A tryptophan in a loop of the target, a DUF2513 domain-containing protein from Bacilli, marks a site otherwise made largely of helices rich in acidic side chains. The binder is a nanobody, and residues are numbered sequentially along each chain, not by an antibody scheme. All structures and binding effects described here come from computation, not experiment.

Target sequence: MITIGESFELFLETLKHSNPNVLTLSDELIEYYLLEGFAIEAPAYLSKFTLDRLSNEGIIDKEILGESKRLQSVYFLIDQMKVWDSPSIKKSSEWKEVFSLSDKICELVHKKWTDEEIEYLKTL

Starting binder: QVQLQESGGGLVQPGGSLRLSCAASGSTSSIRTMGWYRQPPGKQREWVATIAKKGKTAYADSVKGRFAISRDNAKNTVYLQMNDLKPEDTAVYYCNAKGRRGKSWGQGTQVTVSS

Folding the sequences together gives this model.
């Protein structure tokens, strides 16, 4: 079983790979970060187990937990759809929601924790 | 269009091991990730493990440390080494491949863990 700090680090990495800044990259890099990053990471690191663990330890608060559960739900919806090509990623309302949720969750985490505190939490 | 064929399932005792294989054919250049799902008796299909083209892996918590996914890109084949098998690992195991055009699925291979 990975540590609580490793769970938090992987949670943050998942959000990084679904950051709206990914859309500024080439189509190849967009595909890499979403198909080989976020799509692999979301079922593992946004799972109920991971989110409950982070919440129970106080690392994420109720608002972060709620937004993260919504992101997981949108991921499973998109996973069933044929919207993984670059035009769809750039235009679909479901992908817009992924990027918006990821950005908001990152913002909420940085309101709760300083960069220094985040690095310490990853060591636990 | 990608076609997937699983093999390697069977009956094994608790604590035993099995290795599943899944060979991809057809439009394989579009494949970015390959993975395994399973459907236990009377339950919904659940994710098991995924591997990216460049080797990044992720595992469900229930199998981490016991299962290992690997990939041979030259053969377009993904493997699942299953060690320390438990009765709760009994399921039909499905291979999948995912790329920009969505997912493709195999027909499944039965794994039964019973004494």
């Amino acid at each position: 079983m990975i540590t609580i700090g490793e769970s938090f680090e992987l949670f943050l990495e998942t959000l990084k790979h679904s950051n709206p800044n990914v859309l500024t990259l080439s189509d190849e890099l967009i595909e890499y970060y979403l198909l080989e990053g976020f799509a692999i990471e979301a079922p593992a690191y946004l799972s109920k187990f991971t989110l409950d663990r982070l919440s129970n330890e106080g690392i994420i608060d109720k608002e972060i937990l709620g937004e993260s559960k919504r992101l997981q739900s949108v991921y499973f919806l998109i996973d069933q759809m044929k919207v993984w090509d670059s035009p769809s990623i750039k235009k679909s309302s479901e992908w817009k929601e992924v990027f918006s949720l990821s950005d908001k969750i990152c913002e909420l985490v940085h309101k709760k924790w300083t960069d220094e505190e985040i690095e310490y939490l990853k060591t636990l | 269009q990608v076609q997937l064929q699983e093999s390697g399932g069977g009956l094994v005792q608790p604590g035993g091991s099995l290795r599943l294989s899944c060979a991809a054919s057809g439009s394989t250049s579009s494949i970015r990730t390959m993975g395994w799902y399973r459907q236990p008796p009377g339950k919904q299909r659940e994710w098991v493990a995924t591997i990216a083209k460049k080797g990044k892996t992720a595992y469900a918590d229930s199998v981490k440390g016991r299962f290992a996914i690997s990939r041979d890109n030259a053969k377009n084949t993904v493997y699942l080494q299953m060690n320390d098998l438990k009765p709760e690992d009994t399921a039909v195991y499905y291979c999948n491949a995912k790329g920009r055009r969505g997912k493709s699925w195999g027909q499944g291979t039965q794994v039964t863990v019973s004494s």

In the starting model, binder CDR1 faces target E28, E31, L35 and E36, CDR2 lies along target Y32, E36, I40 and E41, and CDR3 reaches target D79, D85 and the tryptophan, W84. Each mutant is compared with the parent sequence, meaning the best design up to that point.

## Mutant 1: K103R

Put simply, K103R is predicted to make this binder stick to the target more tightly. In CDR3, the lysine forms a salt bridge with target D79, and the arginine keeps it. Arginine's broad guanidinium group may pair better with the carboxylate, though the contacts themselves show no difference. K103R joins the parent sequence.

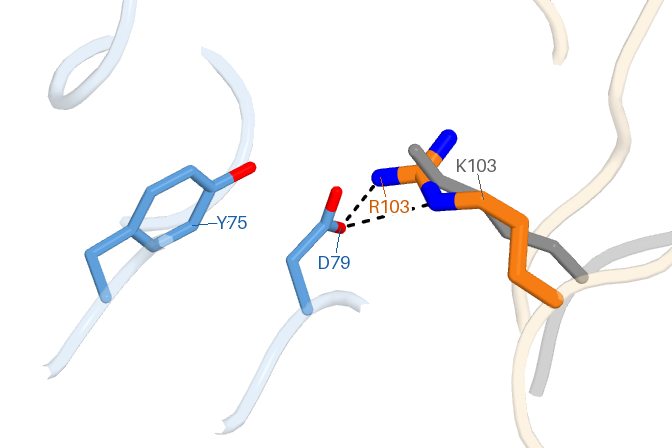
Binder mutation K103R with target Y75 and D79; in the close-ups, the old side chain is gray, the new one orange and target residues blue. Here and below, any dashes link polar atoms that lie close in one sampled model; a bond that most other predictions lack is treated as absent in the text.

## Mutant 2: G102W

Predicted affinity for the G102W variant goes down. The CDR3 glycine only grazes target M81, and the tryptophan finds no lasting partner. Binder R101 gains packing and a salt bridge with target D85, and binder R103 settles against target W84. However, binder K98 loses its packing on target L35 and W84, and binder R32 its packing on target E36. Replacing the flexible glycine probably reshapes the loop, so it stays.

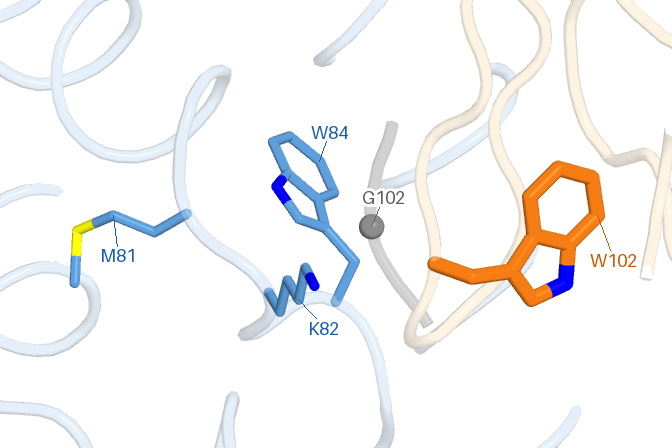
Binder mutation G102W with target M81, K82 and W84.

## Mutant 3: T33D and K56H

The T33D/K56H variant should, by prediction, bind far less tightly than the parent sequence. In the parent, T33 of CDR1 rests against target E36 and I40, and K56 of CDR2 forms a salt bridge with target E41. The mutant cannot be placed reliably on the target, so its contacts are unknown. Adding a negative charge and removing a positive one plausibly suits this acidic surface poorly, but neither mutation can be blamed alone. Both are dropped.

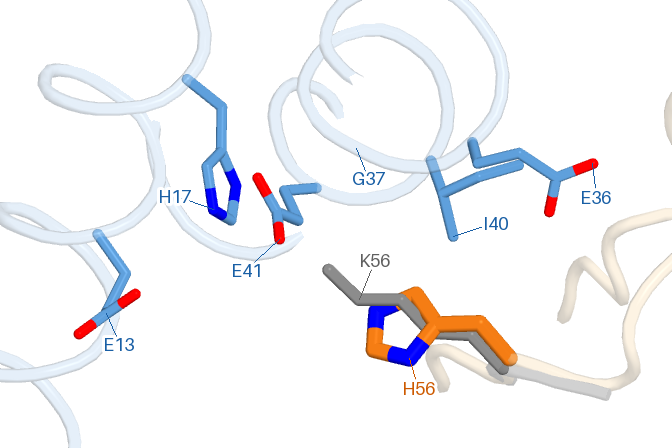
Binder mutation K56H with target E13, H17, E36, G37, I40 and E41.

## Mutant 4: K98V and G99E

With K98V and G99E, this binder is expected to grip the target far worse. In CDR3, K98 lies against target L35 and W84 and engages target D79 through a salt bridge and a hydrogen bond to its backbone. Binder G99 only brushes target L35 and W84. The mutant has no trustworthy bound structure. Valine may be too short, or glutamate may be repelled by the acidic site, and the pair cannot separate these possibilities. Neither is kept.

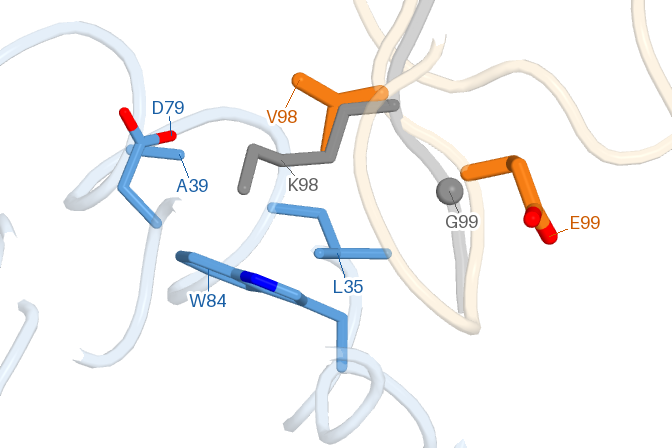
Binder mutations K98V and G99E with target L35, A39, D79 and W84.

## Mutant 5: R101L

R101L may render the binder less potent at binding than the parent sequence, according to the prediction. Arginine and leucine at this CDR3 position both make only glancing contact with target K82, so the contacts do not explain the decline. Leucine may simply be a greasy group with nothing to bury itself against. The parent is unchanged.

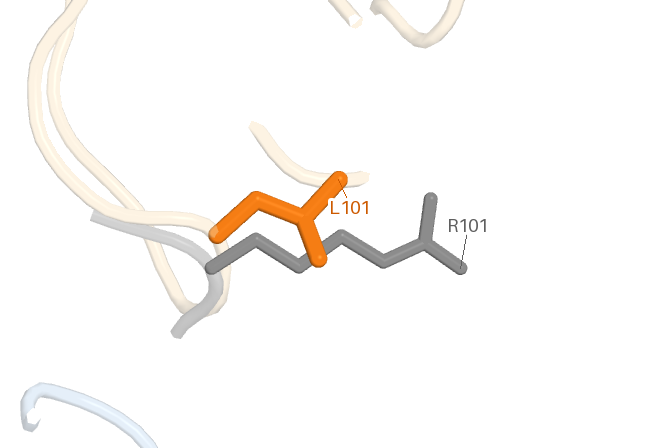
Binder mutation R101L, with no target residue near enough to draw.

## Mutant 6: T33Y and K54Y

Put simply, T33Y and K54Y together make the modelled binder stick less tightly. Binder Y33 keeps the threonine's contact with target I40, trades target E36 for L35 and hydrogen-bonds to the L35 backbone. In CDR2, K54 hardly meets target Y32 and E36, whereas Y54 lies against E36, and both it and binder K53 make backbone hydrogen bonds to that glutamate.

Elsewhere, binder R32 loses packing on target E36, binder K98 on target L35, and binder R100 gives up its backbone pairing with target D85. The added rings may displace neighbouring contacts worth more than their own. Both mutations are left behind.

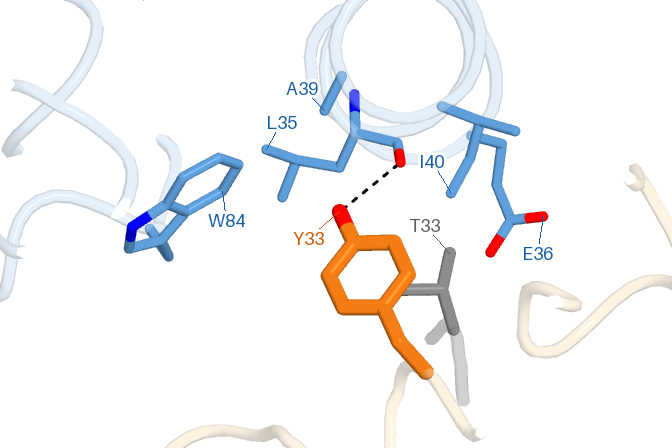
Binder mutation T33Y with target L35, E36, A39, I40 and W84.

## Mutant 7: K98I

Predicted affinity for the K98I variant falls. Isoleucine keeps the lysine's packing on target W84 but loses target L35 and the polar links to target D79. Binder R32 gains a salt bridge with target E31, and binder T33 a hydrogen bond to the target L35 backbone, which apparently do not compensate. A side chain branched so close to the backbone may be unable to span L35 and W84. The mutation is not kept.

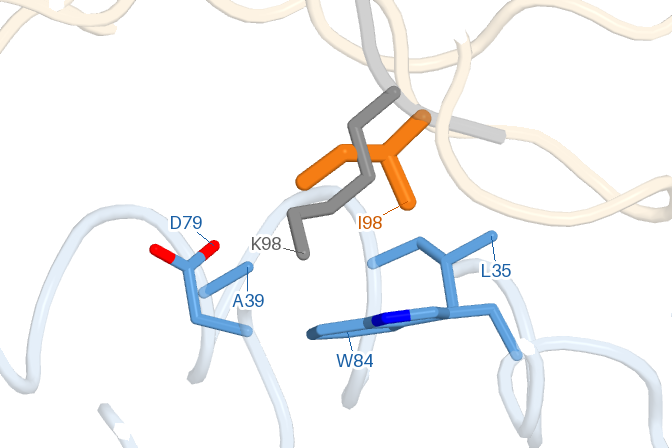
Binder mutation K98I with target L35, A39, D79 and W84.

## Mutant 8: K98L and R101S

The K98L/R101S variant should bind more tightly than the parent sequence, by prediction. Leucine also gives up the links to target D79, but it stays against both target L35 and W84. Binder S101, like the arginine, only skims target K82. Binder R32 gains a salt bridge with target E31 and binder R103 a hydrogen bond to target Y75, while binder A58 comes away from target I40.

Leucine branches farther out than isoleucine and may fit this hydrophobic patch better, although the serine could contribute too. Both mutations enter the parent sequence.

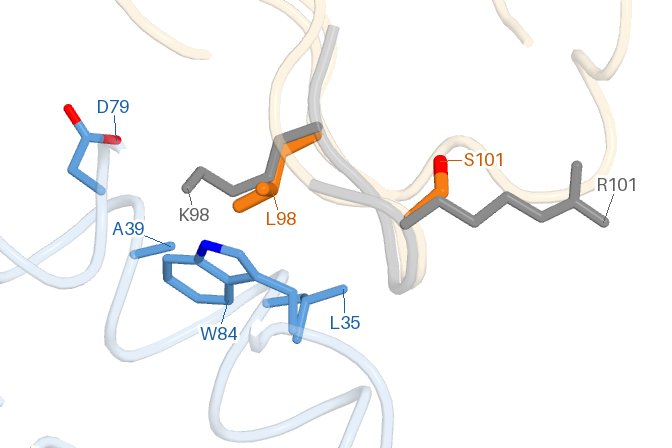
Binder mutations K98L and R101S with target L35, A39, D79 and W84.

## Mutant 9: R100W

With R100W, the binder's computed grip on the target is far worse. This CDR3 arginine forms a salt bridge with target E31, lies against target D85 and pairs with it backbone to backbone. Tryptophan merely rests on E31. Binder R32 also loses its salt bridge with target E28, and binder R103 its hydrogen bond to target Y75. The arginine seems to tie the target's helix and loop to CDR3 in a way the rigid, neutral ring cannot, and it stays.

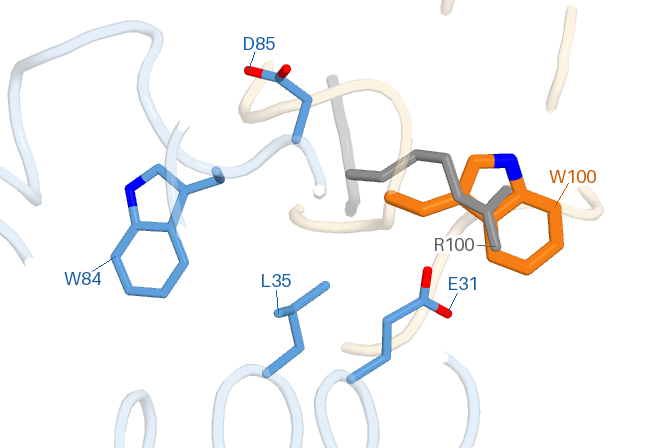
Binder mutation R100W with target E31, L35, W84 and D85.

## Mutant 10: R32N and S101Q

R32N with S101Q may render the binder less potent at binding, the model suggests. In CDR1, R32 forms salt bridges with target E28, E31 and E36 and lies against target L35 and E36. Asparagine keeps that packing and hydrogen-bonds to E36, but no longer engages E28 or E31. Binder Q101 remains as marginal to target K82 as the serine. The shorter reach at position 32 is the likelier cause, though it is not isolated here. Neither mutation is kept.

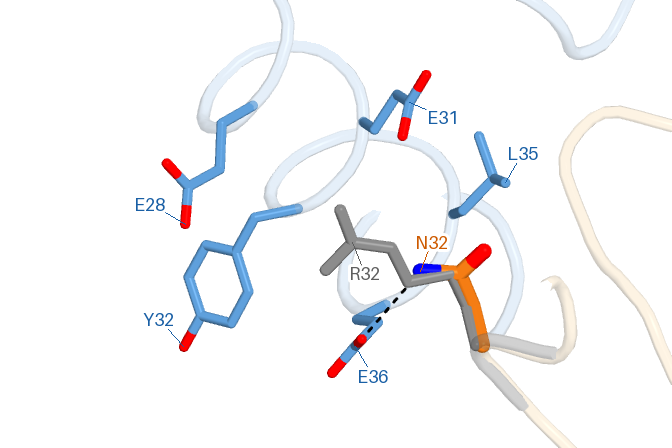
Binder mutation R32N with target E28, E31, Y32, L35 and E36.

## Mutant 11: R103F

Put simply, R103F leaves the binder predicted to stick about as well as before. The arginine's salt bridge with target D79 and hydrogen bond to target Y75 disappear. Phenylalanine still lies against D79 and also reaches target W84, so aromatic packing appears to offset the lost polar contacts. The parent retains arginine.

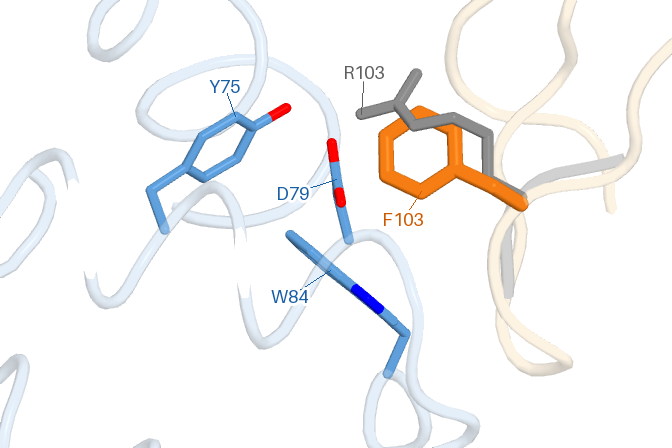
Binder mutation R103F with target Y75, D79 and W84.

## Mutant 12: T57I and G99T

Predicted affinity for the T57I/G99T variant goes up. Before and after, binder position 57 in CDR2 only grazes target I40 and Y45, and position 99 in CDR3 only grazes target L35 and W84. The contacts therefore do not account for the gain. Either mutation might steady its loop, but their effects cannot be told apart. Both join the parent sequence.

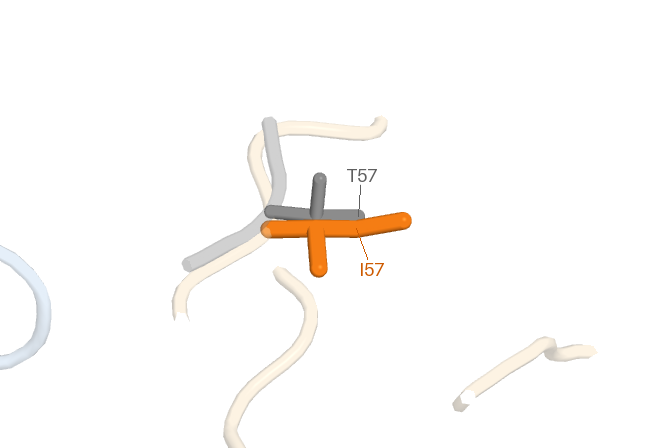
Binder mutation T57I, with no target residue near enough to draw.

## Mutant 13: K54R

The K54R variant should bind about as well as the parent sequence, by prediction. Both side chains rest against target Y32, offering a similar long stem and positive tip. The parent keeps lysine.

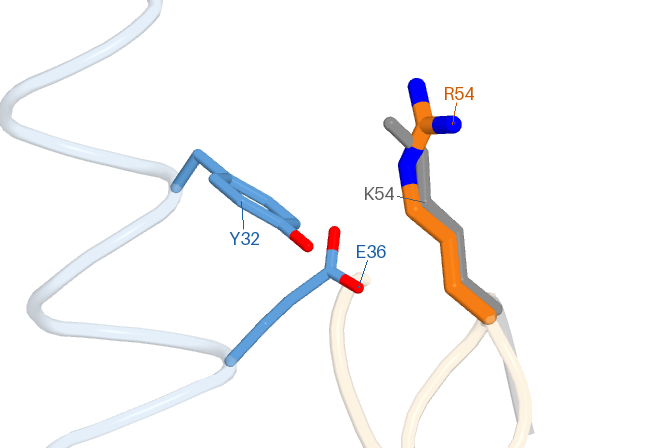
Binder mutation K54R with target Y32 and E36.

## Mutant 14: T28V and K54R

With T28V and K54R, the binder is expected to grip the target about the same. Neither threonine nor valine at binder position 28, in CDR1, holds a contact with the target. This time binder R54 goes beyond target Y32, adding salt bridges with target E28 and E36, plus packing and a backbone hydrogen bond at E36. These may add little because the parent's R32 already pairs with both glutamates. Neither mutation is adopted.

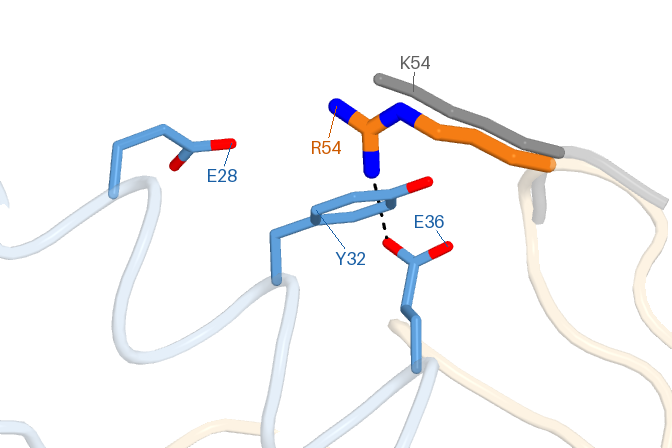
Binder mutation K54R with target E28, Y32 and E36.

## Mutant 15: R32T

R32T may render the binder far less potent at binding than the parent sequence, according to the prediction. Threonine touches target E31, L35 and E36 but forms none of the arginine's salt bridges. As a single mutation, it shows that this position matters, though the loss could reflect charge, size or both. Arginine stays.

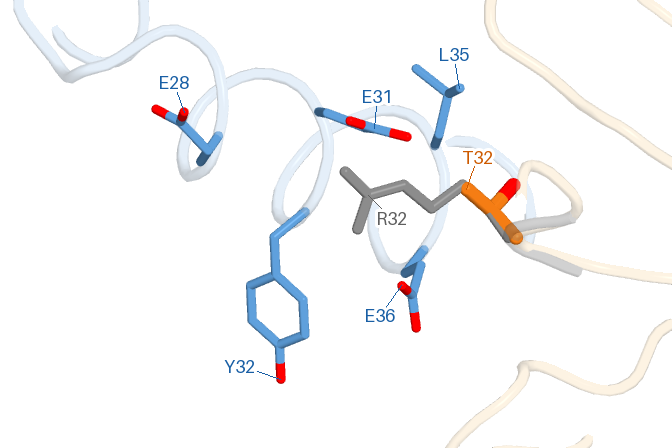
Binder mutation R32T with target E28, E31, Y32, L35 and E36.

## Mutant 16: R32F

Put simply, R32F is predicted to make the binder stick about as tightly as before. Phenylalanine also lacks the salt bridges and lies against target E31, L35 and E36, while binder A52 slips off E36. It meets the same residues as threonine yet fares much better, suggesting that a broad ring covers enough surface to stand in for charge. The parent is unchanged.

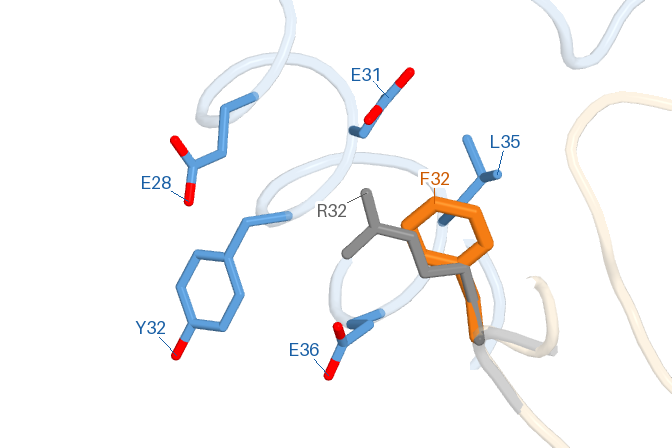
Binder mutation R32F with target E28, E31, Y32, L35 and E36.

## The resulting design

The best design overall is mutant 12, which carries T57I, K98L, G99T, R101S and K103R. It is predicted to bind far better than the starting binder, and its interface is modelled with confidence.

Final binder: QVQLQESGGGLVQPGGSLRLSCAASGSTSSIRTMGWYRQPPGKQREWVATIAKKGKIAYADSVKGRFAISRDNAKNTVYLQMNDLKPEDTAVYYCNALTRSGRSWGQGTQVTVSS

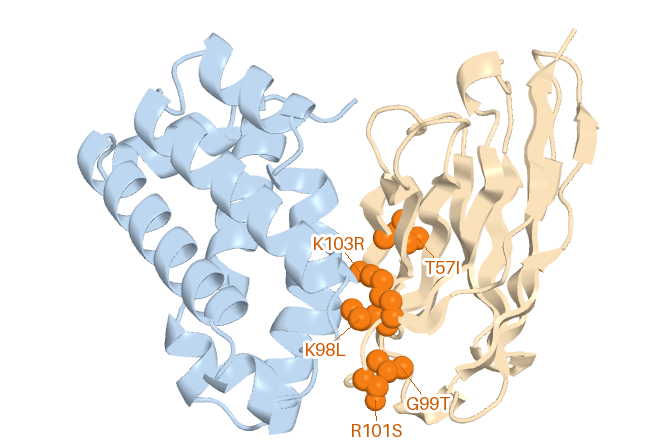
The whole final complex, with the target in pale blue, the binder in pale orange and side chains that differ from the start as orange spheres.

## What the target wants

The predictions favor a large side chain at binder position 32, either arginine pairing with target E28, E31 and E36 or phenylalanine covering much the same patch. They favor arginine at binder 100, linking target E31 and D85, and arginine or phenylalanine at binder 103, beside target D79. Leucine at binder 98, tested only alongside S101, spans target L35 and W84. Binder I57 and T99 help as a pair, for reasons that remain unclear.

Around these, binder T33 and T50 rest on target I40, and binder K56 pairs with target E41. The binder framework also contributes, with Y37 at target D79, W47 on target P43 and A44, and D61 at target S47 and F49.

In the binder, the predictions argue against short side chains at 32, isoleucine at 98, tryptophan at 100 or 102, leucine at 101, and tyrosines at 33 and 54 together. Acidic additions also look risky, although both came with the loss of a lysine. Positive charge generally suits this surface, but extra salt bridges alone do not guarantee tighter predicted binding.